The target was an antibiotic biosynthesis monooxygenase from Alphaproteobacteria.

Target sequence: MSGFVIIVDFRLKEGALAAFRPMIDANATASVRDEPGCRRFDVVEPEEEPGRILIYEIYDDAAAFEYHCRTPHFLNFDAQSAPLLNEKKIIRAALVCEGSS

Starting nanobody, numbered sequentially along the chain: EVQLQASGGGLVQAGGSLRLSCAASGSIVFIISMAWYRQSPGKERELVAKSFHGGADYADSVKGRFTISNDAAKNTVDLQMNSLKPEDTAVYYCNALLLRQVGVTDPPGDVWGQGTQVTVSS

Computed backbone of the complex, before any changes:
Amino acid sequence: MSGFVIIVDFRLKEGALAAFRPMIDANATASVRDEPGCRRFDVVEPEEEPGRILIYEIYDDAAAFEYHCRTPHFLNFDAQSAPLLNEKKIIRAALVCEGSS
Amino acid sequence: EVQLQASGGGLVQAGGSLRLSCAASGSIVFIISMAWYRQSPGKERELVAKSFHGGADYADSVKGRFTISNDAAKNTVDLQMNSLKPEDTAVYYCNALLLRQVGVTDPPGDVWGQGTQVTVSS
Repeated sequence: MSGFVIIVDFRLKEGALAAFRPMIDANATASVRDEPGCRRFDVVEPEEEPGRILIYEIYDDAAAFEYHCRTPHFLNFDAQSAPLLNEKKIIRAALVCEGSS
Repeated sequence: EVQLQASGGGLVQAGGSLRLSCAASGSIVFIISMAWYRQSPGKERELVAKSFHGGADYADSVKGRFTISNDAAKNTVDLQMNSLKPEDTAVYYCNALLLRQVGVTDPPGDVWGQGTQVTVSS
């Protein structure tokens, strides 16, 4: 099955992780719970890289991702988290192989 | 600040064609989609065409006559309007849905360009 993938690379300001994690965790939970087109939303902390958070998101298609970007939970997360960030990189990709399911 | 610059409007006879162009400039992180809307006098602004990565949506009234295309490298979206009818007369607005750069206090969301008048005479 194909899918529309978003990968986000957050670089946080010093000391911001404790404030950031509840925000992104709530957005991840709401995205999977409330969005019919969000298949997966994983929050990943790379080991030995303090202040870096990676997000792996899978949507049905680009329209499903647009729907996500208009949700109250995303808009709230985006507004509240913005002051905590040094950098935000977004990668758009196709899901070409899913190793299980 | 992100700005959308629209161009290409004008006066044309029924059956004719016009091509509208819209370019996004400024500090932007990620464009999710770009679209054209139109507004006739006394009516609400309505979607004409929207371009997603990998697809496009059209209003029923323009299907087969209008084609939206984008150039992601240039952050532009064009609307080719063929077989124009008097009912296509409207102010056309370019729209982009985007995520802004880190540190910008403005909310993410829709950005709108200035309108461009399209007038189709019978």

All structures and binding outcomes described here were computed rather than measured.

## Trial 1: Phe52Tyr/Pro107His

The double substitution Phe52Tyr/Pro107His ranked higher than the starting nanobody and became the parent sequence. In CDR2, Phe52 had rested against the target's helical residues Ala62, Ala63 and Glu66, whereas Tyr52 contacted only the alanines in this model. CDR3 position 107 made no consistent contact as proline or histidine. The contacts did not explain the gain, and neither substitution could be credited individually.

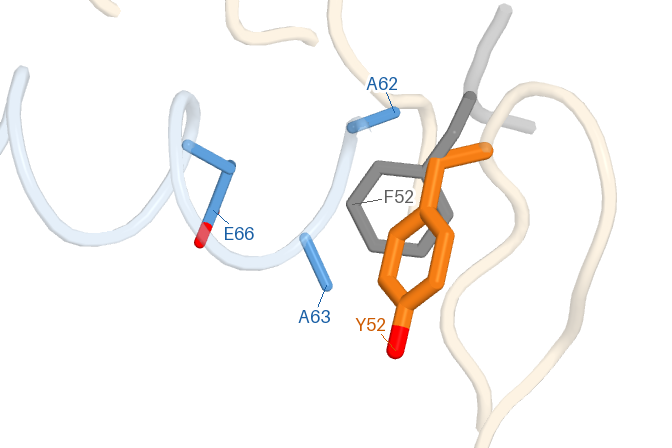
Phe52Tyr beside target Ala62, Ala63 and Glu66, with the old side chain in gray, the new one in orange and target residues in blue. Only one of the repeated predictions is pictured each time, with dashes for its possible hydrogen bonds; a bond that most other predictions lack is treated as absent in the text.

## Trial 2: Phe30Leu

Predicted affinity was far lower with Phe30Leu, and the parent sequence was kept. Phe30, in CDR1, had lain against Ile90 and Arg92 on a target strand, while the variant could not be placed reliably. Leucine is also hydrophobic, so the loss suggested a need for the ring's size or flat face.

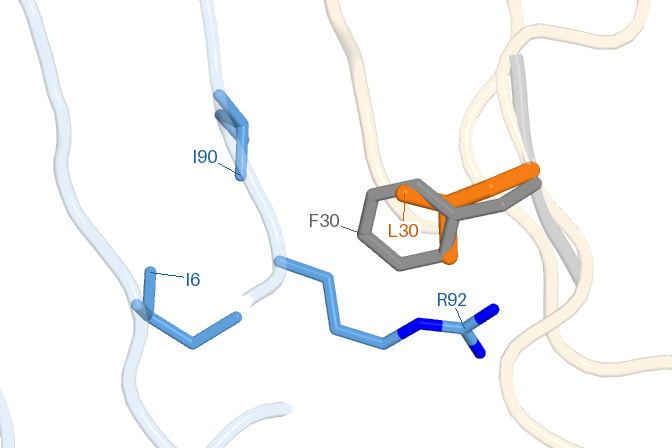
Phe30Leu with target Ile6, Ile90 and Arg92.

## Trial 3: Lys50Glu

Lys50Glu was predicted to weaken binding greatly and was discarded. Lys50, in CDR2, had formed a salt bridge with target Glu66, although it also lay near the positively charged target Arg70. No dependable binding mode emerged for the variant. Reversing the charge probably turned attraction to Glu66 into repulsion, outweighing any benefit near Arg70.

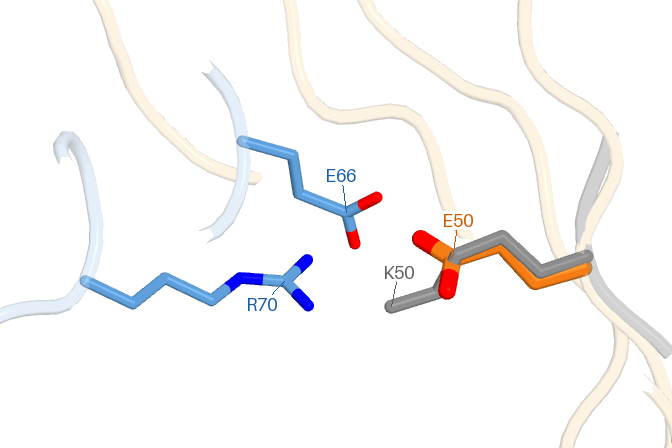
Lys50Glu with target Glu66 and Arg70.

## Trial 4: Phe30Tyr/Leu97Trp

The Phe30Tyr/Leu97Trp variant ranked far lower than the parent sequence and was dropped. Phe30 had contacted target Ile90 and Arg92, and Leu97, in CDR3, had met Glu66 and Cys69 on the target helix. The variant's position on the target was uncertain. An added hydroxyl or a bulky indole might have crowded the interface, but their effects could not be separated.

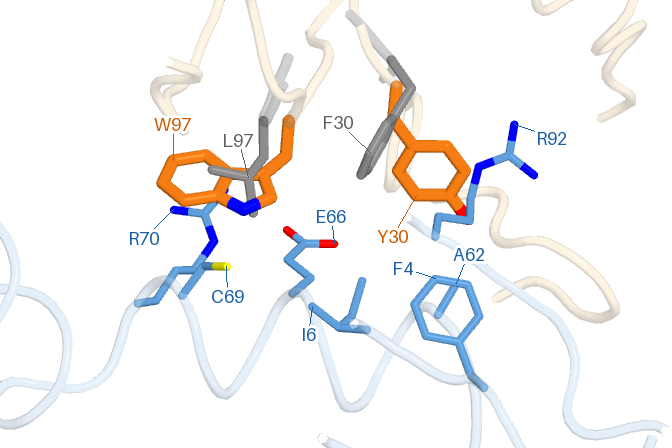
Leu97Trp and Phe30Tyr with target Phe4, Ile6, Ala62, Glu66, Cys69, Arg70 and Arg92.

## Trial 5: Ile32Tyr

Ile32Tyr was expected to give a much weaker binder and was not retained. Both isoleucine and tyrosine at this CDR1 position lay against target Phe65 and Glu66, so the contacts did not account for the decline. A long ring with a polar tip may have fitted the helix surface less well than a compact aliphatic group.

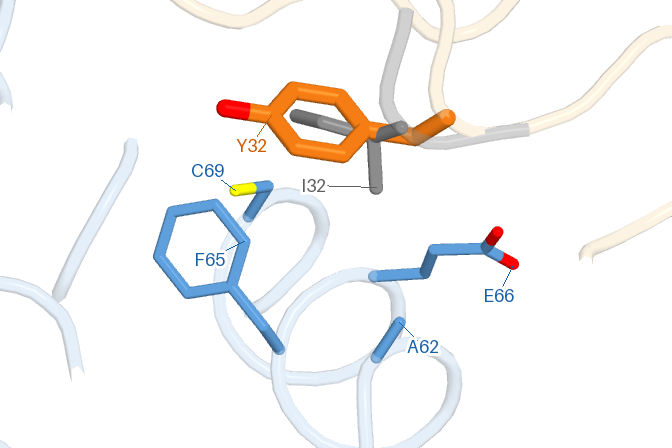
Ile32Tyr with target Ala62, Phe65, Glu66 and Cys69.

## Trial 6: Asp106Ser

Asp106Ser was predicted to diminish binding sharply, leaving the parent sequence unchanged. Asp106, in CDR3, had run alongside a target strand, forming a backbone-to-backbone hydrogen bond with Lys88, bonding to the backbone of Ile90 and touching Lys89 and Ile90. The variant yielded no reliable complex. Serine may have been too small to cover this stretch and steady the loop.

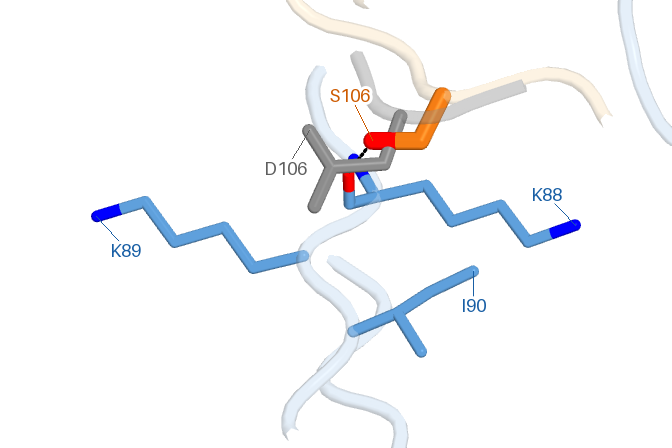
Asp106Ser with target Lys88, Lys89 and Ile90.

## Trial 7: Leu97Phe

Leu97Phe ranked far higher and was adopted into the parent sequence. Phe97 kept the leucine's contacts with target Glu66 and Cys69 and also reached Arg70. Elsewhere, binder Phe30 gained contact with target Phe65, and binder Pro108 with target Cys69. The broader ring probably covered the helix more fully, including the nonpolar stems of its charged residues, and helped neighboring loops settle against it.

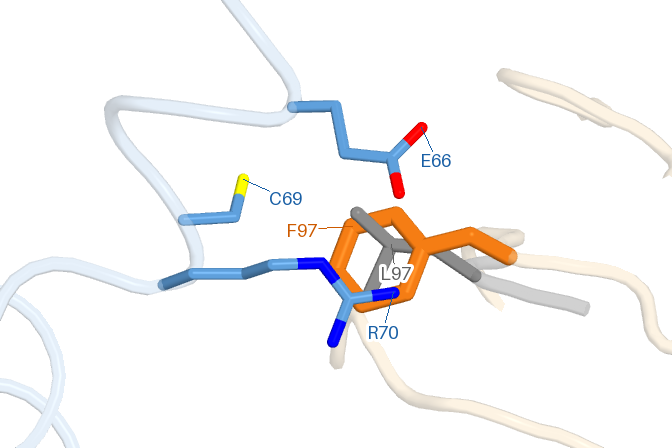
Leu97Phe with target Glu66, Cys69 and Arg70.

## Trial 8: Tyr52Arg

With Tyr52Arg, predicted affinity was lower, so tyrosine stayed. In the current parent model, Tyr52 touched target Ala62, Ala63 and Glu66. Arg52 kept the alanine contacts and formed a salt bridge with Glu66, while binder Leu99 gained contact with target Phe65. The ion pair apparently did not compensate for losing a rigid ring over the small alanine side chains.

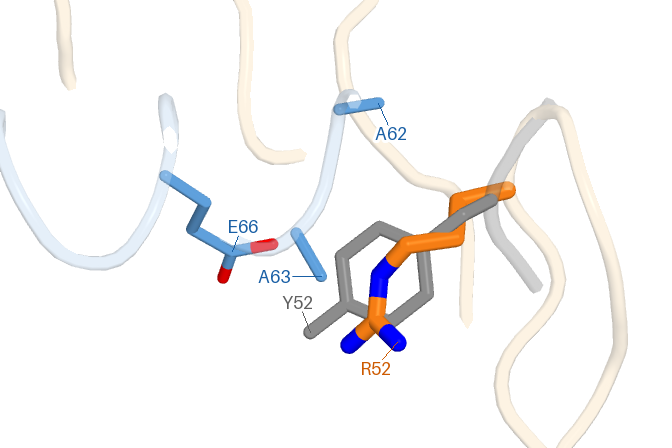
Tyr52Arg with target Ala62, Ala63 and Glu66.

## Trial 9: Tyr52Ser

Tyr52Ser was predicted to weaken binding and was set aside. Serine only grazed target Ala62 and lost the tyrosine's contacts with Ala63 and Glu66. Binder Lys50 no longer lay close to target Arg70, but any relief of repulsion was insufficient. Together with the arginine result, this suggested that aromatic surface mattered more here than polar groups.

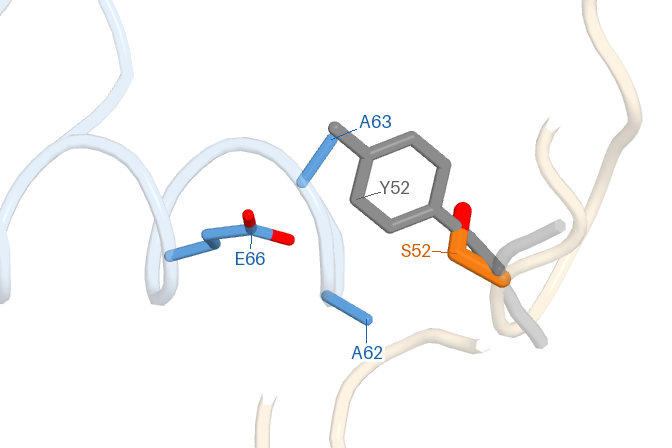
Tyr52Ser with target Ala62, Ala63 and Glu66.

## Trial 10: Asp106Ile

Asp106Ile was predicted to boost binding and was carried forward. Ile106 retained a backbone hydrogen bond to target Lys88 and lay against Lys88, Lys89 and Ile90, where aspartate had most recently rested against Ile90 alone. The hydrogen bond to the Ile90 backbone was lost, as was binder Thr105's packing against target Lys88. A β-branched hydrophobic residue plausibly suited both the extended backbone and the nonpolar surface of Ile90 and the lysine stems.

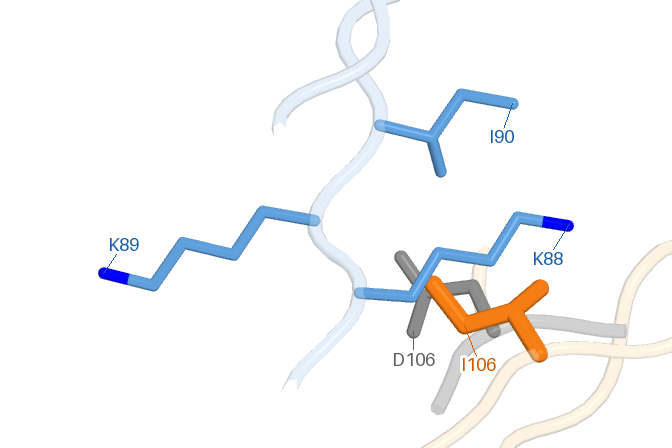
Asp106Ile with target Lys88, Lys89 and Ile90.

## Trial 11: Val104Asn

Val104Asn left predicted affinity essentially unchanged, and the parent sequence kept valine. Both residues at this CDR3 position touched target Asn86 and paired with Lys88 through a backbone-to-backbone hydrogen bond. Asparagine added a hydrogen bond to the Asn86 backbone without evident benefit, perhaps because it merely replaced a bond to water.

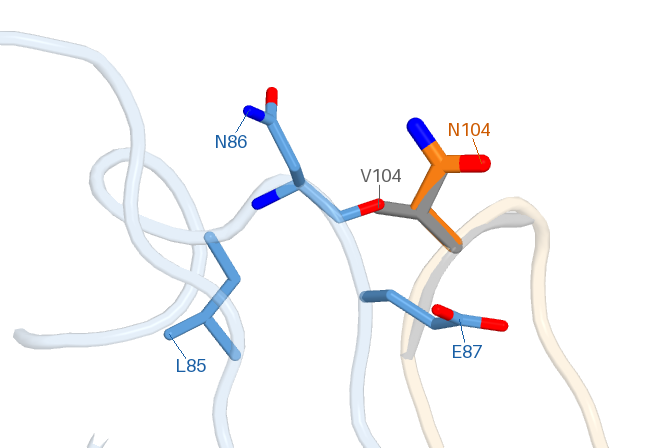
Val104Asn with target Leu85, Asn86 and Glu87.

## Trial 12: Phe97Asp

The Phe97Asp variant was expected to be a far weaker binder and was rejected. Phe97 had spanned target Glu66, Cys69 and Arg70, whereas the variant found no well-defined placement. Although aspartate could in principle pair with Arg70, it removed the broad nonpolar surface and probably brought a negative charge close to Glu66.

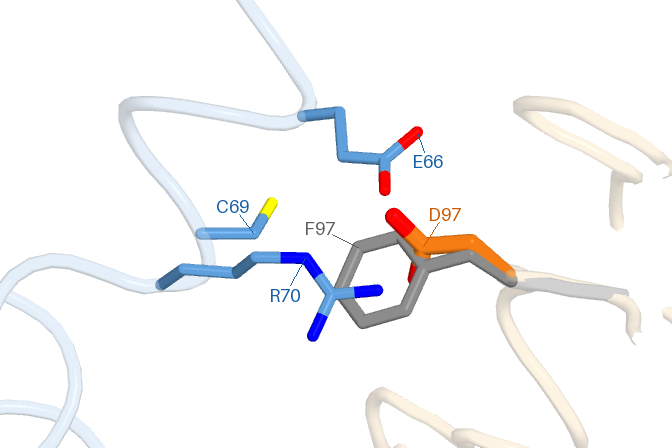
Phe97Asp laid onto the parent's pose, with target Glu66, Cys69 and Arg70.

## Trial 13: Ile106Gln

Ile106Gln ranked lower, and isoleucine was retained. Gln106 hydrogen-bonded to the backbone of target Lys88 and still touched Lys88 and Ile90, but lost the contact with Lys89. Considered alongside aspartate and serine, this result suggested that a branched hydrophobic side chain fitted the strand better than a polar one, whether short or long.

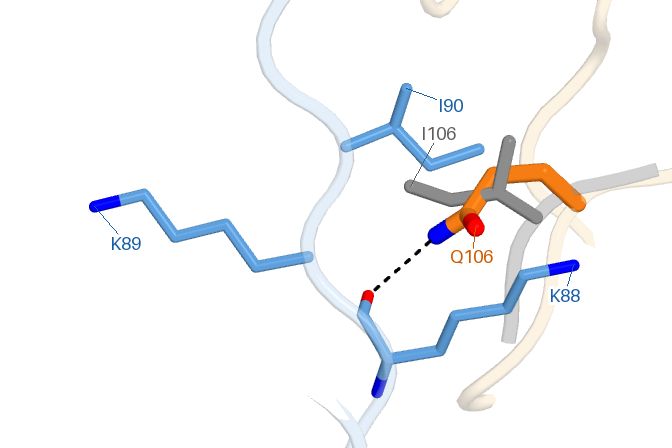
Ile106Gln with target Lys88, Lys89 and Ile90.

## Trial 14: Ile32Glu/Phe97Ile

Predicted affinity was much lower for Ile32Glu/Phe97Ile, and neither substitution was kept. Ile32 had contacted target Phe65 and Glu66, and Phe97 had covered Glu66, Cys69 and Arg70. The variant could not be positioned with confidence. Glu32 may have been repelled by target Glu66, and Ile97 lacked the favored ring, so either could have been responsible.

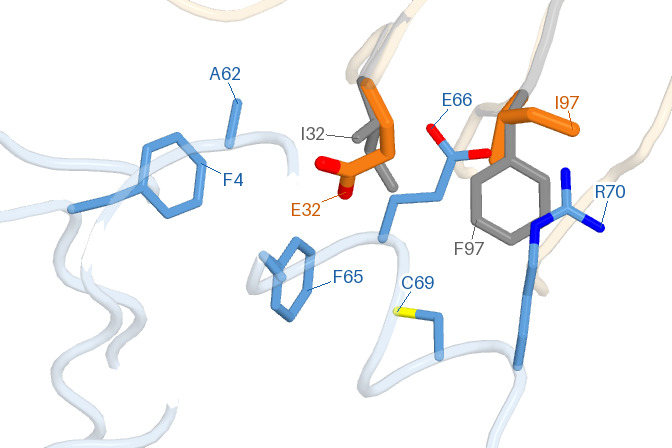
Ile32Glu and Phe97Ile laid onto the parent's pose, with target Phe4, Ala62, Phe65, Glu66, Cys69 and Arg70.

## Trial 15: Thr105Ile

Thr105Ile was predicted to diminish binding and was not adopted. Thr105, in CDR3, had only brushed target Leu85 and Lys88. Ile105 made fuller contact with Leu85 and reached target Ala82, but neighboring binder Ile106 lost its contact with target Lys89. The new hydrophobic contacts may have drawn the loop out of its preferred alignment with the strand.

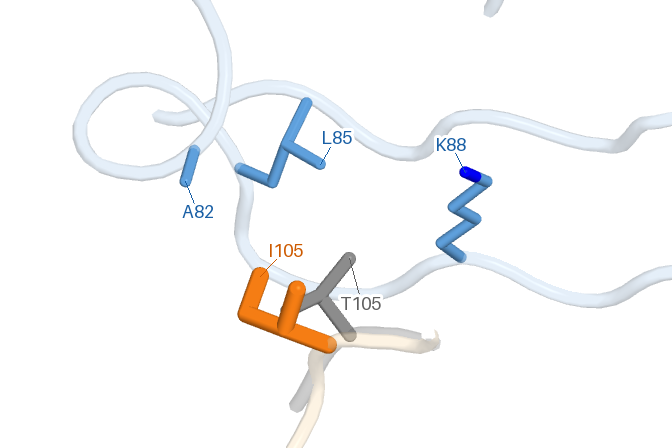
Thr105Ile with target Ala82, Leu85 and Lys88.

## Trial 16: Phe30Leu/Asp110Tyr

Phe30Leu/Asp110Tyr ranked far lower, and the parent sequence stood. Phe30 had by now nestled among target Ile6, Phe65, Ile90 and Arg92, while Asp110, in CDR3, had formed a salt bridge with target Arg70. The variant's binding mode was unresolved. Because Phe30Leu alone had caused a large predicted loss earlier, the cost of removing the salt bridge could not be judged.

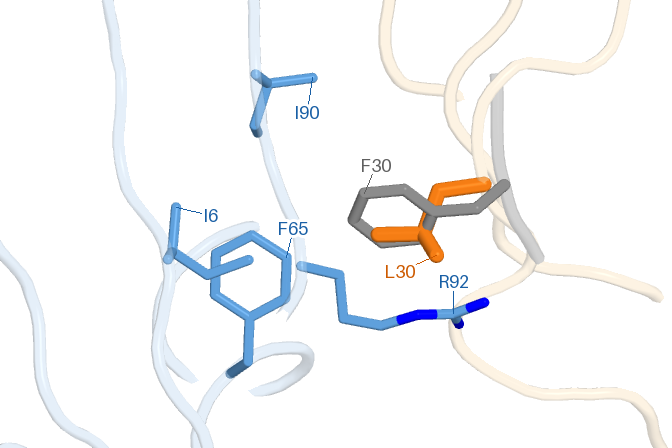
Phe30Leu laid onto the parent's pose, with target Ile6, Phe65, Ile90 and Arg92.

## Trial 17: Ile32Val/Tyr52Thr

Ile32Val/Tyr52Thr was expected to produce a weaker binder and was abandoned. Val32 preserved the contacts with target Phe65 and Glu66 and added Ala62, but Thr52 lost the tyrosine's hold on Ala62, Ala63 and Glu66. Binder Leu99 gained contact with target Phe65, and binder Lys50 was no longer near target Arg70. The result resembled Tyr52Ser, consistent with loss of the ring, although valine's contribution was not isolated.

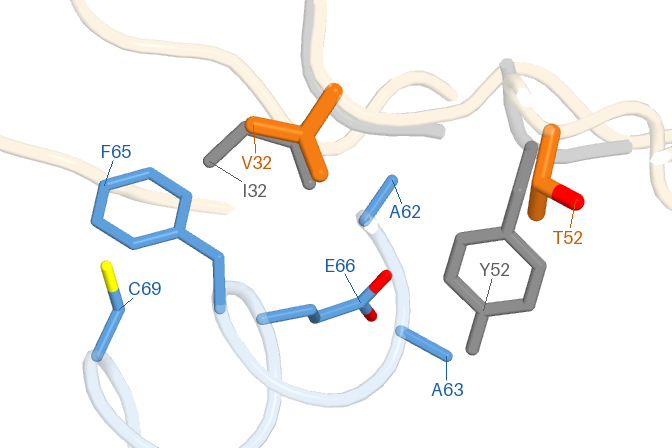
Ile32Val and Tyr52Thr with target Ala62, Ala63, Phe65, Glu66 and Cys69.

## Trial 18: Ile31Gln/Thr105Trp

The pair Ile31Gln/Thr105Trp was predicted to weaken binding substantially and was not carried forward. In CDR1, Gln31 kept the backbone hydrogen bond that Ile31 had made to target Arg92. Trp105 touched target Ala82 in place of threonine's faint contacts with Leu85 and Lys88. As with isoleucine, added bulk at position 105 may have disturbed the loop, but the contacts did not explain so large a decline or exclude a role for Gln31.

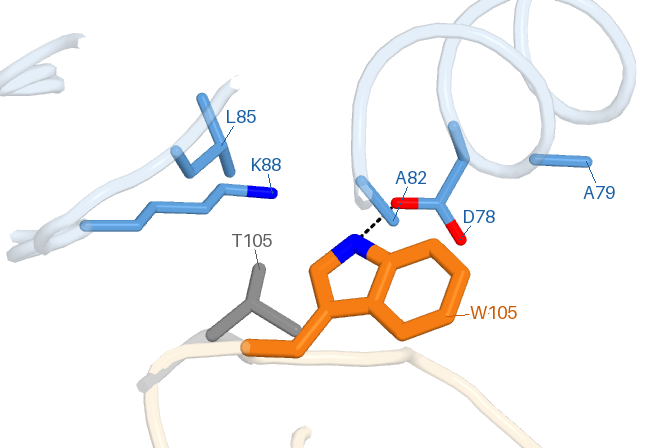
Thr105Trp with target Asp78, Ala79, Ala82, Leu85 and Lys88.

## Trial 19: Val104Ala

Val104Ala ranked lower than the parent sequence and was discarded. Alanine preserved both the contact with target Asn86 and the backbone pairing with Lys88, but binder Leu99 lost contact with target Ile90. Since asparagine had been tolerated, this position may have needed enough side-chain volume to support the loop, whether polar or nonpolar.

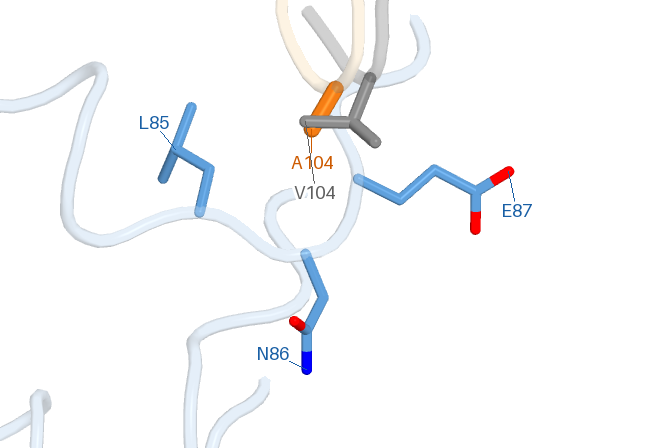
Val104Ala with target Leu85, Asn86 and Glu87.

## Final design and target preferences

The best design, from trial 10, carried Phe52Tyr/Leu97Phe/Asp106Ile/Pro107His. It ranked far higher than the starting nanobody, and its interface was predicted with confidence.

Final sequence: EVQLQASGGGLVQAGGSLRLSCAASGSIVFIISMAWYRQSPGKERELVAKSYHGGADYADSVKGRFTISNDAAKNTVDLQMNSLKPEDTAVYYCNAFLLRQVGVTIHPGDVWGQGTQVTVSS

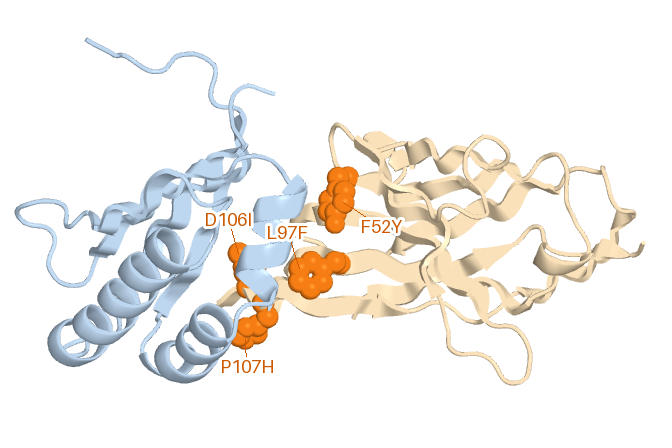
The final complex, with the target in pale blue, the binder in pale orange and side chains that differ from the start as orange spheres.

On the target's helical face, the predictions favored aromatic rings at binder position 97, across Glu66, Cys69 and Arg70, and at position 52, over Ala62 and Ala63. Binder Phe30 linked the helix to the strands through target Ile6, Phe65, Ile90 and Arg92, while position 32 suited a compact aliphatic residue. Target Glu66 paired with binder Lys50 and Ser33, and target Arg70 with binder Asp110. In the final model, binder His107 also hydrogen-bonded to target Asp78, and binder Pro108 rested against target Cys69 and Phe74, although of these polar and peripheral partners only Lys50 was tested alone.

Along the target strand from Asn86 to Ile90, the predictions favored backbone hydrogen bonds from binder positions 104 and 106 to Lys88, with valine or asparagine at 104, the modest threonine at 105 and isoleucine at 106. They disfavored acidic binder residues near target Glu66, replacement of the rings at 30, 52 or 97, tyrosine at 32, added bulk at 105, and small side chains at 104 or 106. An extra salt bridge or hydrogen bond did not by itself raise predicted affinity, and the clearest gains came from nonpolar side chains that fitted the helix and strand.